Client: How does the starting nanobody sit on this antibiotic biosynthesis monooxygenase from Hyphomicrobiales?

Target: MTARRDGYAVIVTFAVEPAYREAFRHAILGNASASRTLEPGCSVFDVCESEDGSEVFLYEIYDSEAAFREHLATDHFRRFDALVAPWVVDKRVKTYHRLVKD

Starting design: DVQLVESGGGSVQAGGSLRLSCAASGRINSDAHFAWFRQAPGKEREFVVAIRRNVGITSYADSVKGRFTISVDNAKDTVYLQMNSLKPEDTAVYYCAALVWTSGGIRQTRYWGLGTQVTVSS

Consultant: Structures and binding effects here are all computed, judged from a model's scoring of the interface rather than measured. Numbering runs sequentially along each chain, not by an antibody scheme.

The binder's CDR3 pairs with a target strand, with backbone hydrogen bonds from Ile106, Gln108 and Arg110 to the target's Val93, Lys91 and Val89. The binder's Phe37, Phe47 and Ala50 surround the target's Pro86, while its His33 and Arg52 engage Asp81 on a target helix.

Client: What do Leu99Pro and Gln108Leu, both in CDR3, do?

Consultant: They are predicted to impair binding greatly. Leu99 lay against the target's Ala85 and Val88, and Gln108 against its Lys91. The design has no reliable placement, so its new contacts are unknown. Proline may distort the loop's backbone.

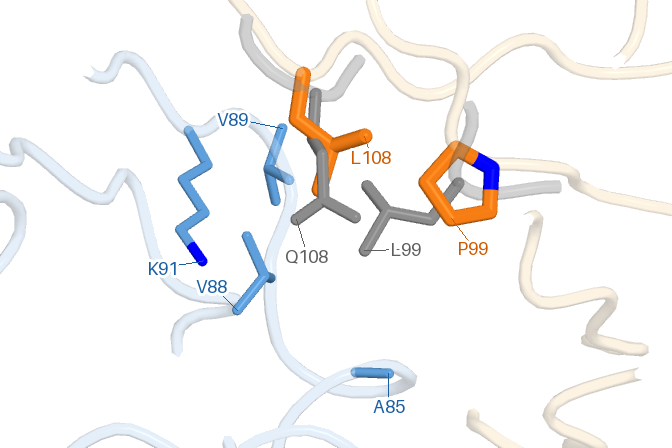
Leu99Pro and Gln108Leu near target Ala85, Val88 and Lys91, with old side chains gray, new ones orange and the target blue. These views use one predicted model apiece and draw its polar contacts as dashes; the description keeps to bonds found in a majority of the models.

Client: And Gln108Leu with Thr109Val?

Consultant: That design is far inferior by the score, with no trustworthy pose. Thr109 only grazed the target's Val89 and Asp90. Both mutations remove polar groups, and Gln108Leu recurs, but neither is tested alone.

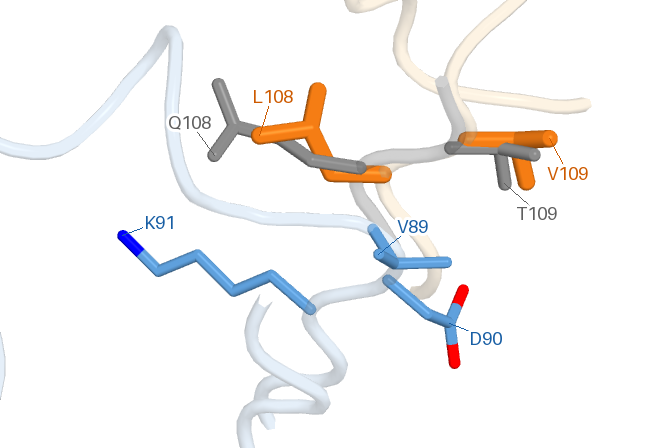
Gln108Leu and Thr109Val beside target Val89, Asp90 and Lys91.

Client: How about Arg107Ser and Thr109Asn?

Consultant: Predicted binding falls sharply, and the docking becomes uncertain. Arg107 formed a salt bridge with the target's Asp90 and lay against its Arg92, despite their like charges. Serine is short and neutral, so it probably replaces neither contact.

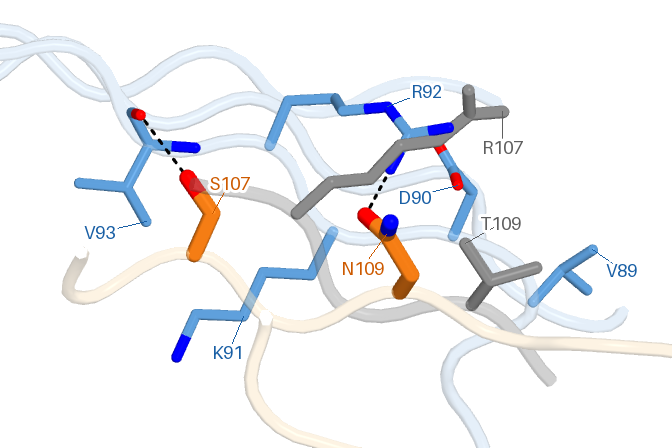
Arg107Ser and Thr109Asn along target Val89 to Val93.

Client: What about His33Tyr in CDR1, with Arg110Gly?

Consultant: The pair is much inferior by the score and yields no dependable complex. His33 hydrogen-bonded to the target's Asp81, and Arg110 made a salt bridge with its Glu17 and a hydrogen bond to its Pro86 backbone. Glycine has no side chain for either job, and tyrosine may crowd the helix.

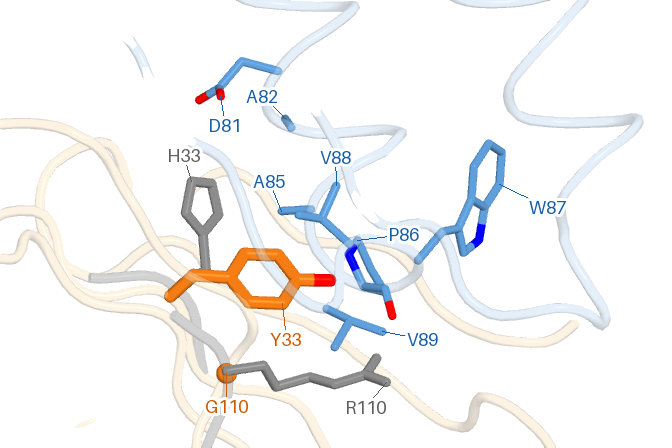
His33Tyr and Arg110Gly, overlaid on the earlier pose, near target Asp81, Pro86 and Val89.

Client: Ile57Gly in CDR2, with Leu99Ile?

Consultant: A large loss of binding is predicted, with the pose unresolved. Glycine gives up the side chain that covered the target's Ala82. Isoleucine is as hydrophobic as leucine but branches nearer the backbone, which may fit its Ala85 and Val88 poorly.

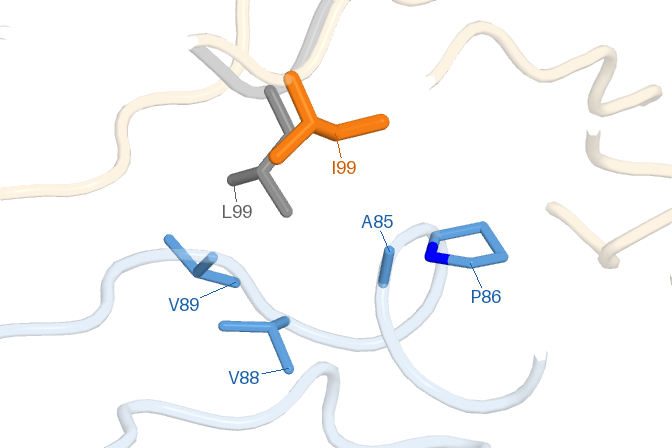
Leu99Ile near target Ala85 and Val88.

Client: Suppose the mutations are Ile57His and Arg107Tyr?

Consultant: By the score, that is far inferior, and the binder cannot be placed reliably. Histidine brings polarity to a nonpolar contact with the target's Ala82, and tyrosine lacks the charge to pair with its Asp90. Either could matter.

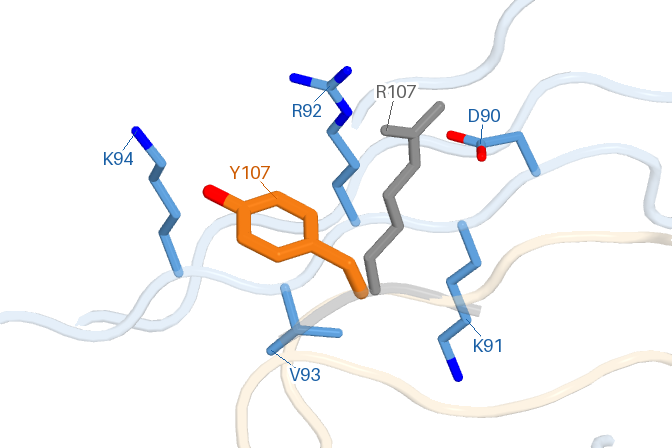
Arg107Tyr, overlaid on the earlier pose, near target Asp90 and Arg92.

Client: What happens with Ile106Lys and Arg110Asn?

Consultant: They are predicted to impair binding severely, leaving no clear pose. Ile106 held the target's Val93 through backbone atoms, which lysine also has. That suggests asparagine, short and uncharged opposite the target's Glu17, is the likelier cause.

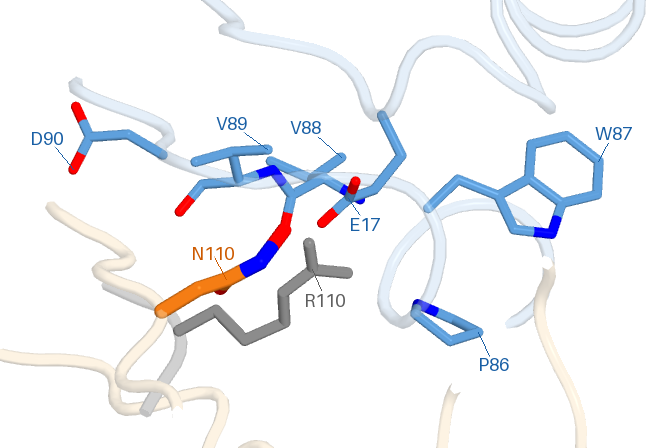
Arg110Asn near target Glu17, Pro86 and Val89.

Client: And Gln108Lys with Arg110Val?

Consultant: This design is greatly inferior by the score, its placement in doubt. Lysine would put a positive charge beside the target's Lys91, and valine cannot make the polar side-chain contacts of Arg110.

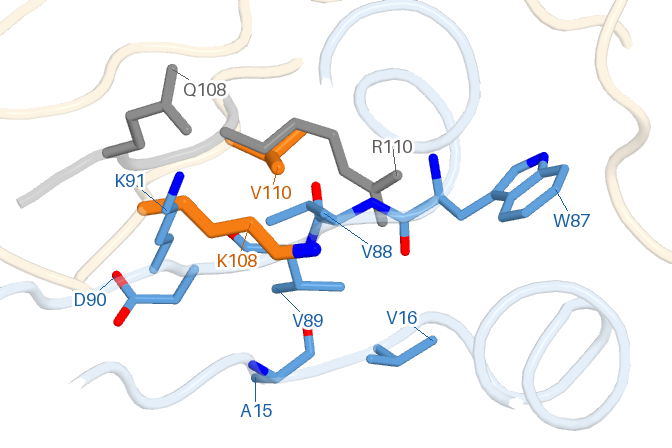
Gln108Lys and Arg110Val, overlaid on the earlier pose, near target Val89 and Lys91.

Client: How do Arg52Lys in CDR2 and Thr109Arg fare?

Consultant: They are predicted to improve binding, making this the best design so far. Lys52 keeps the salt bridge to the target's Asp81, and Arg109, like threonine, only skims its Val89 and Asp90. The binder's Arg110 now leans on the target's Pro86 but loses its bridge to Glu17. These contacts do not clearly explain the gain.

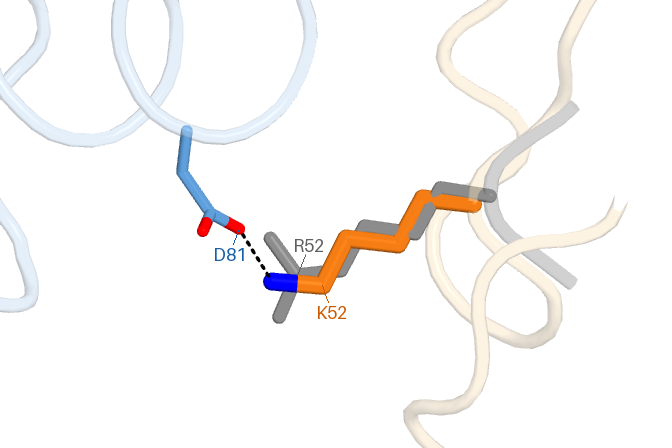
Arg52Lys beside target Asp81.

Client: Building on that, His33Gln and Leu99Met?

Consultant: The result is far inferior by the score, without a credible pose. His33 and Leu99 both rested on the target's Ala85. Their more flexible replacements may fit less snugly, even though glutamine can hydrogen-bond and methionine is hydrophobic.

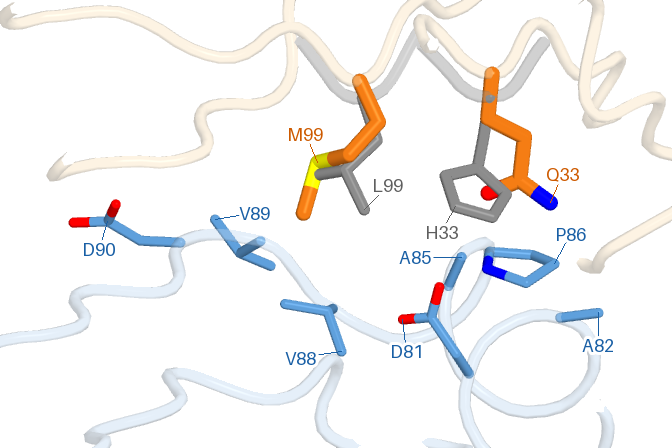
His33Gln and Leu99Met near target Asp81, Ala85 and Val88.

Client: What of Val55Leu in CDR2, with Ile106Thr?

Consultant: This is superior by the score and becomes the best design so far. Val55 had no consistent contact, whereas the longer leucine reaches the target's Arg78. Thr106 keeps the backbone bond to its Val93, and the binder's Arg110 regains the bridge to Glu17. The added packing plausibly helps, though the mutations' effects cannot be separated.

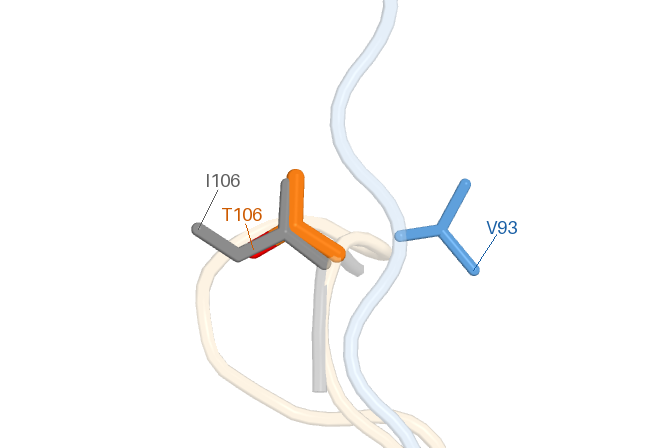
Ile106Thr beside target Val93.

Client: With those kept, Ile57Leu and Leu99Lys?

Consultant: Predicted binding suffers heavily, and no pose is convincing. Leucine is a modest change over the target's Ala82, but lysine would bring a charge against its nonpolar Ala85 and Val88, probably the greater cost.

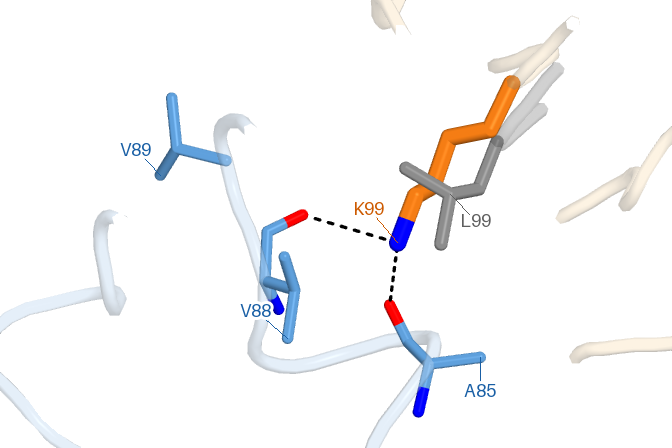
Leu99Lys near target Ala85 and Val88.

Client: Leu55Ile and Ser59Ala, both in CDR2?

Consultant: They are inferior by the score to the best design so far. Ile55 only brushes the target's Arg78, where leucine sat firmly, and position 59 stays marginal to its Ala82. Like valine, isoleucine branches early, so leucine's shape seems better suited to reaching Arg78.

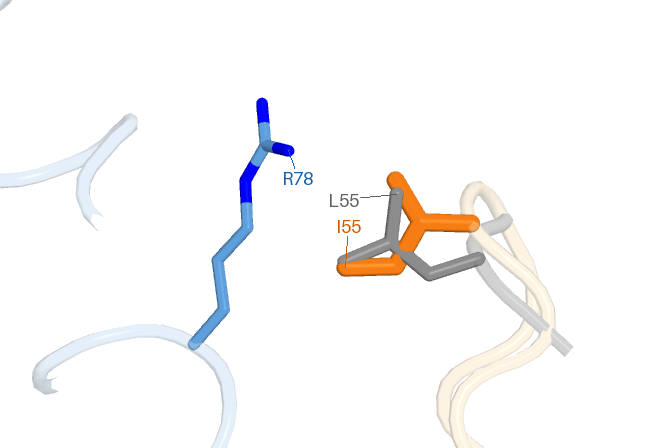
Leu55Ile beside target Arg78.

Client: And Arg107Pro with Gln108Tyr?

Consultant: These are predicted to impair binding drastically, and the pose is indeterminate. Proline removes the charge facing the target's Asp90 and may bend the paired strand, next to where Gln108 bonded to its Lys91.

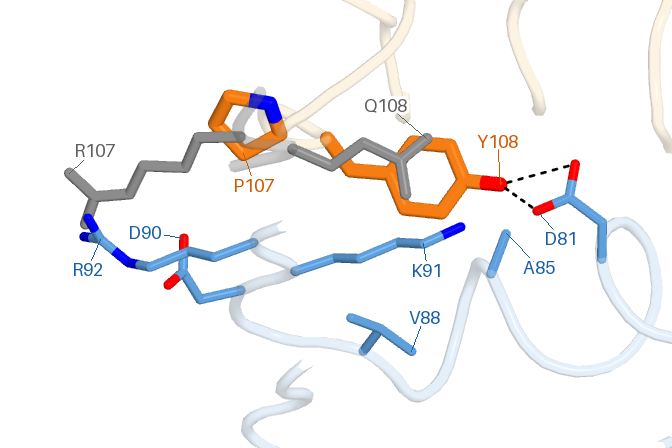
Arg107Pro and Gln108Tyr near target Asp90, Lys91 and Arg92.

Client: How about Leu99Phe and Arg107Tyr?

Consultant: That design is far inferior by the score, with no secure placement. Phenylalanine may be too bulky against the target's Ala85 and Val88, and tyrosine again forfeits the salt bridge to its Asp90.

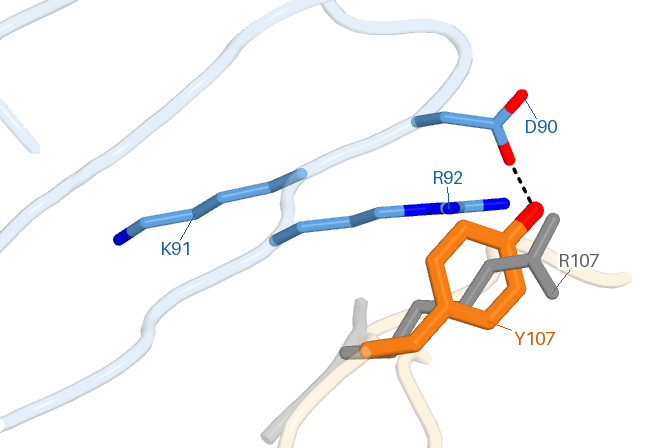
Arg107Tyr near target Asp90, Lys91 and Arg92.

Client: What about Lys52Arg with Arg110Tyr?

Consultant: Binding is predicted to weaken greatly, with no settled pose. Arg52 already paired with the target's Asp81 in the starting design, so suspicion falls on tyrosine. It is unlikely to reproduce Arg110's links to the target's Glu17 and the backbone of Pro86 and Val88.

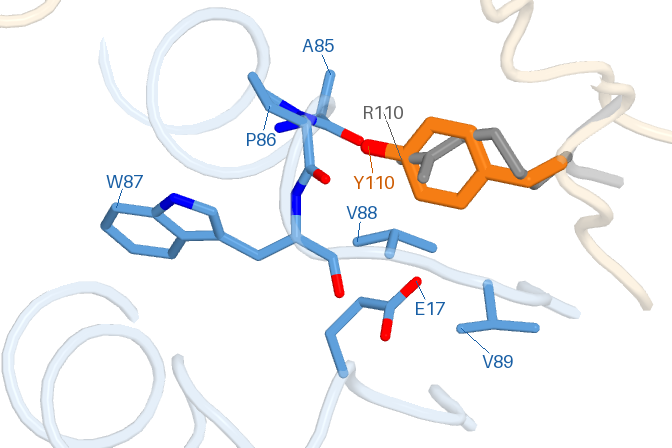
Arg110Tyr, overlaid on the earlier pose, near target Glu17, Pro86 and Val88.

Client: Ile57Thr and Arg107Gln?

Consultant: The design is inferior by the score, though it still docks. Thr57 scarcely reaches the target's Ala82. Gln107 still lies along its Asp90 and Arg92, but a hydrogen bond replaces the salt bridge. A long polar side chain apparently does part of arginine's job.

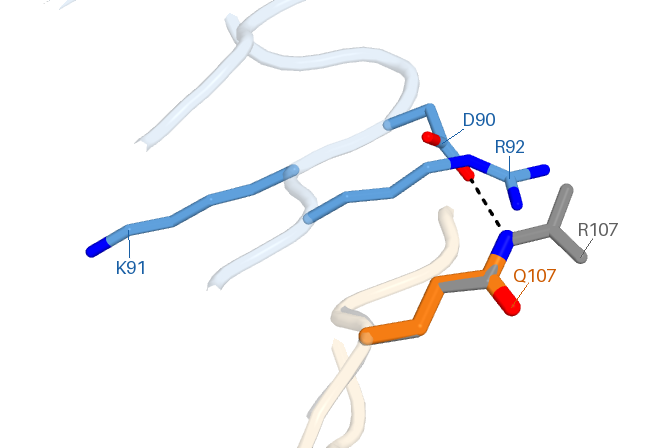
Arg107Gln near target Asp90 and Arg92.

Client: And Leu99Phe with Arg107Asp?

Consultant: A steep drop in binding is predicted, and the pose is unreliable. Aspartate might suit the target's Arg92, but it would face a like charge at Asp90. Phenylalanine may again crowd the target's Ala85 and Val88.

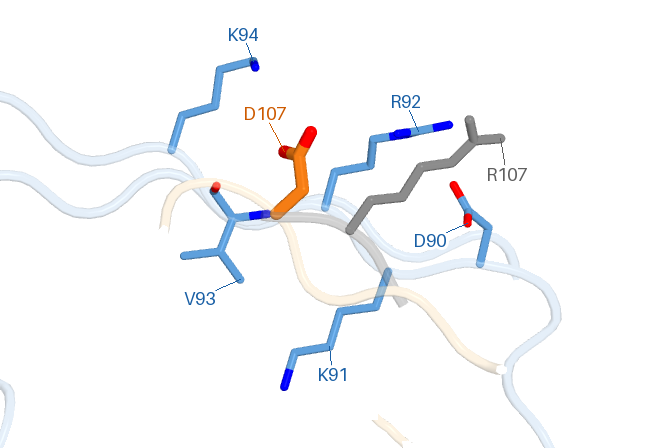
Arg107Asp near target Asp90 and Arg92.

Client: What do Asn54Asp in CDR2 and Thr102Asp in CDR3 do?

Consultant: They are predicted to improve binding and are carried forward. Neither position holds a steady contact with the target before or after, so the contacts do not explain the gain.

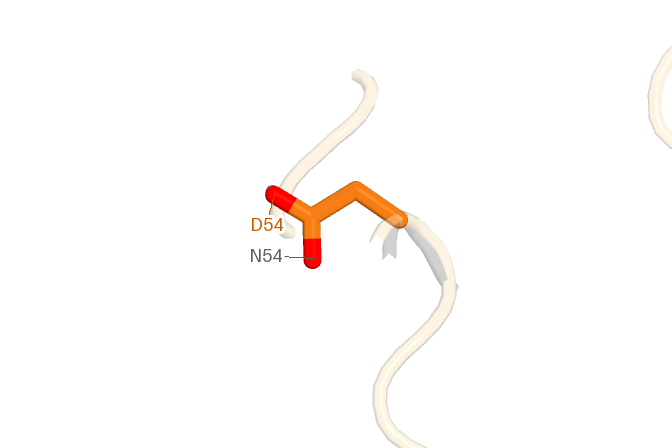
Asn54Asp, with no target residue close enough to be drawn.

Client: Which design is best overall?

Consultant: That one, with Arg52Lys, Asn54Asp, Val55Leu, Thr102Asp, Ile106Thr and Thr109Arg. It is far superior to the start by the score, and its interface is confidently predicted. Ile57 also meets the target's Arg78, while Lys52 no longer shows its salt bridge to Asp81.

Final design: DVQLVESGGGSVQAGGSLRLSCAASGRINSDAHFAWFRQAPGKEREFVVAIKRDLGITSYADSVKGRFTISVDNAKDTVYLQMNSLKPEDTAVYYCAALVWDSGGTRQRRYWGLGTQVTVSS

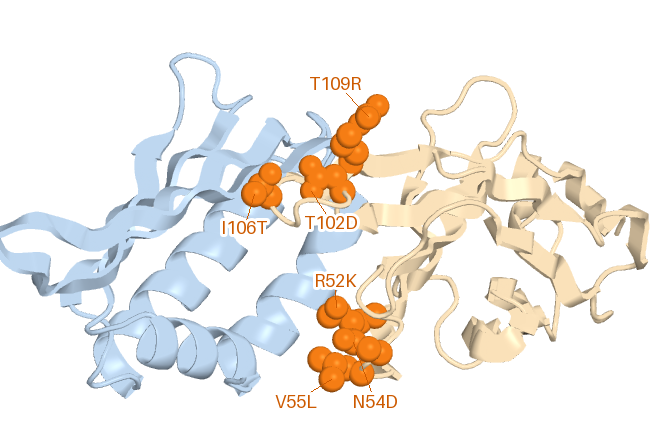
The final complex, target pale blue and binder pale orange, with side chains that differ from the start as orange spheres.

Client: So what does this target want from a binder?

Consultant: The predictions favor a CDR3 that pairs backbone to backbone with the target's Val89, Lys91 and Val93. Along it, they favor Arg107 for the target's Asp90, Gln108 against Lys91, and Arg110 for Glu17 and the Pro86 backbone.

On the target's helical face, they favor the binder's His33 at Asp81, Leu55 at Arg78, Ile57 at Ala82, and Leu99 at Ala85 and nearby Val88. The binder's Phe37, Phe47 and Ala50 around Pro86, and Trp101 against Lys91 and Val93, persist but are never varied.

They disfavor proline at the CDR3 contacts, loss of either arginine, and replacements at binder positions 33, 57, 99 and 108, even conservative ones. Gains come with changes at the periphery or ones that preserve an existing contact. Since every mutation comes paired, each single-position preference remains an inference.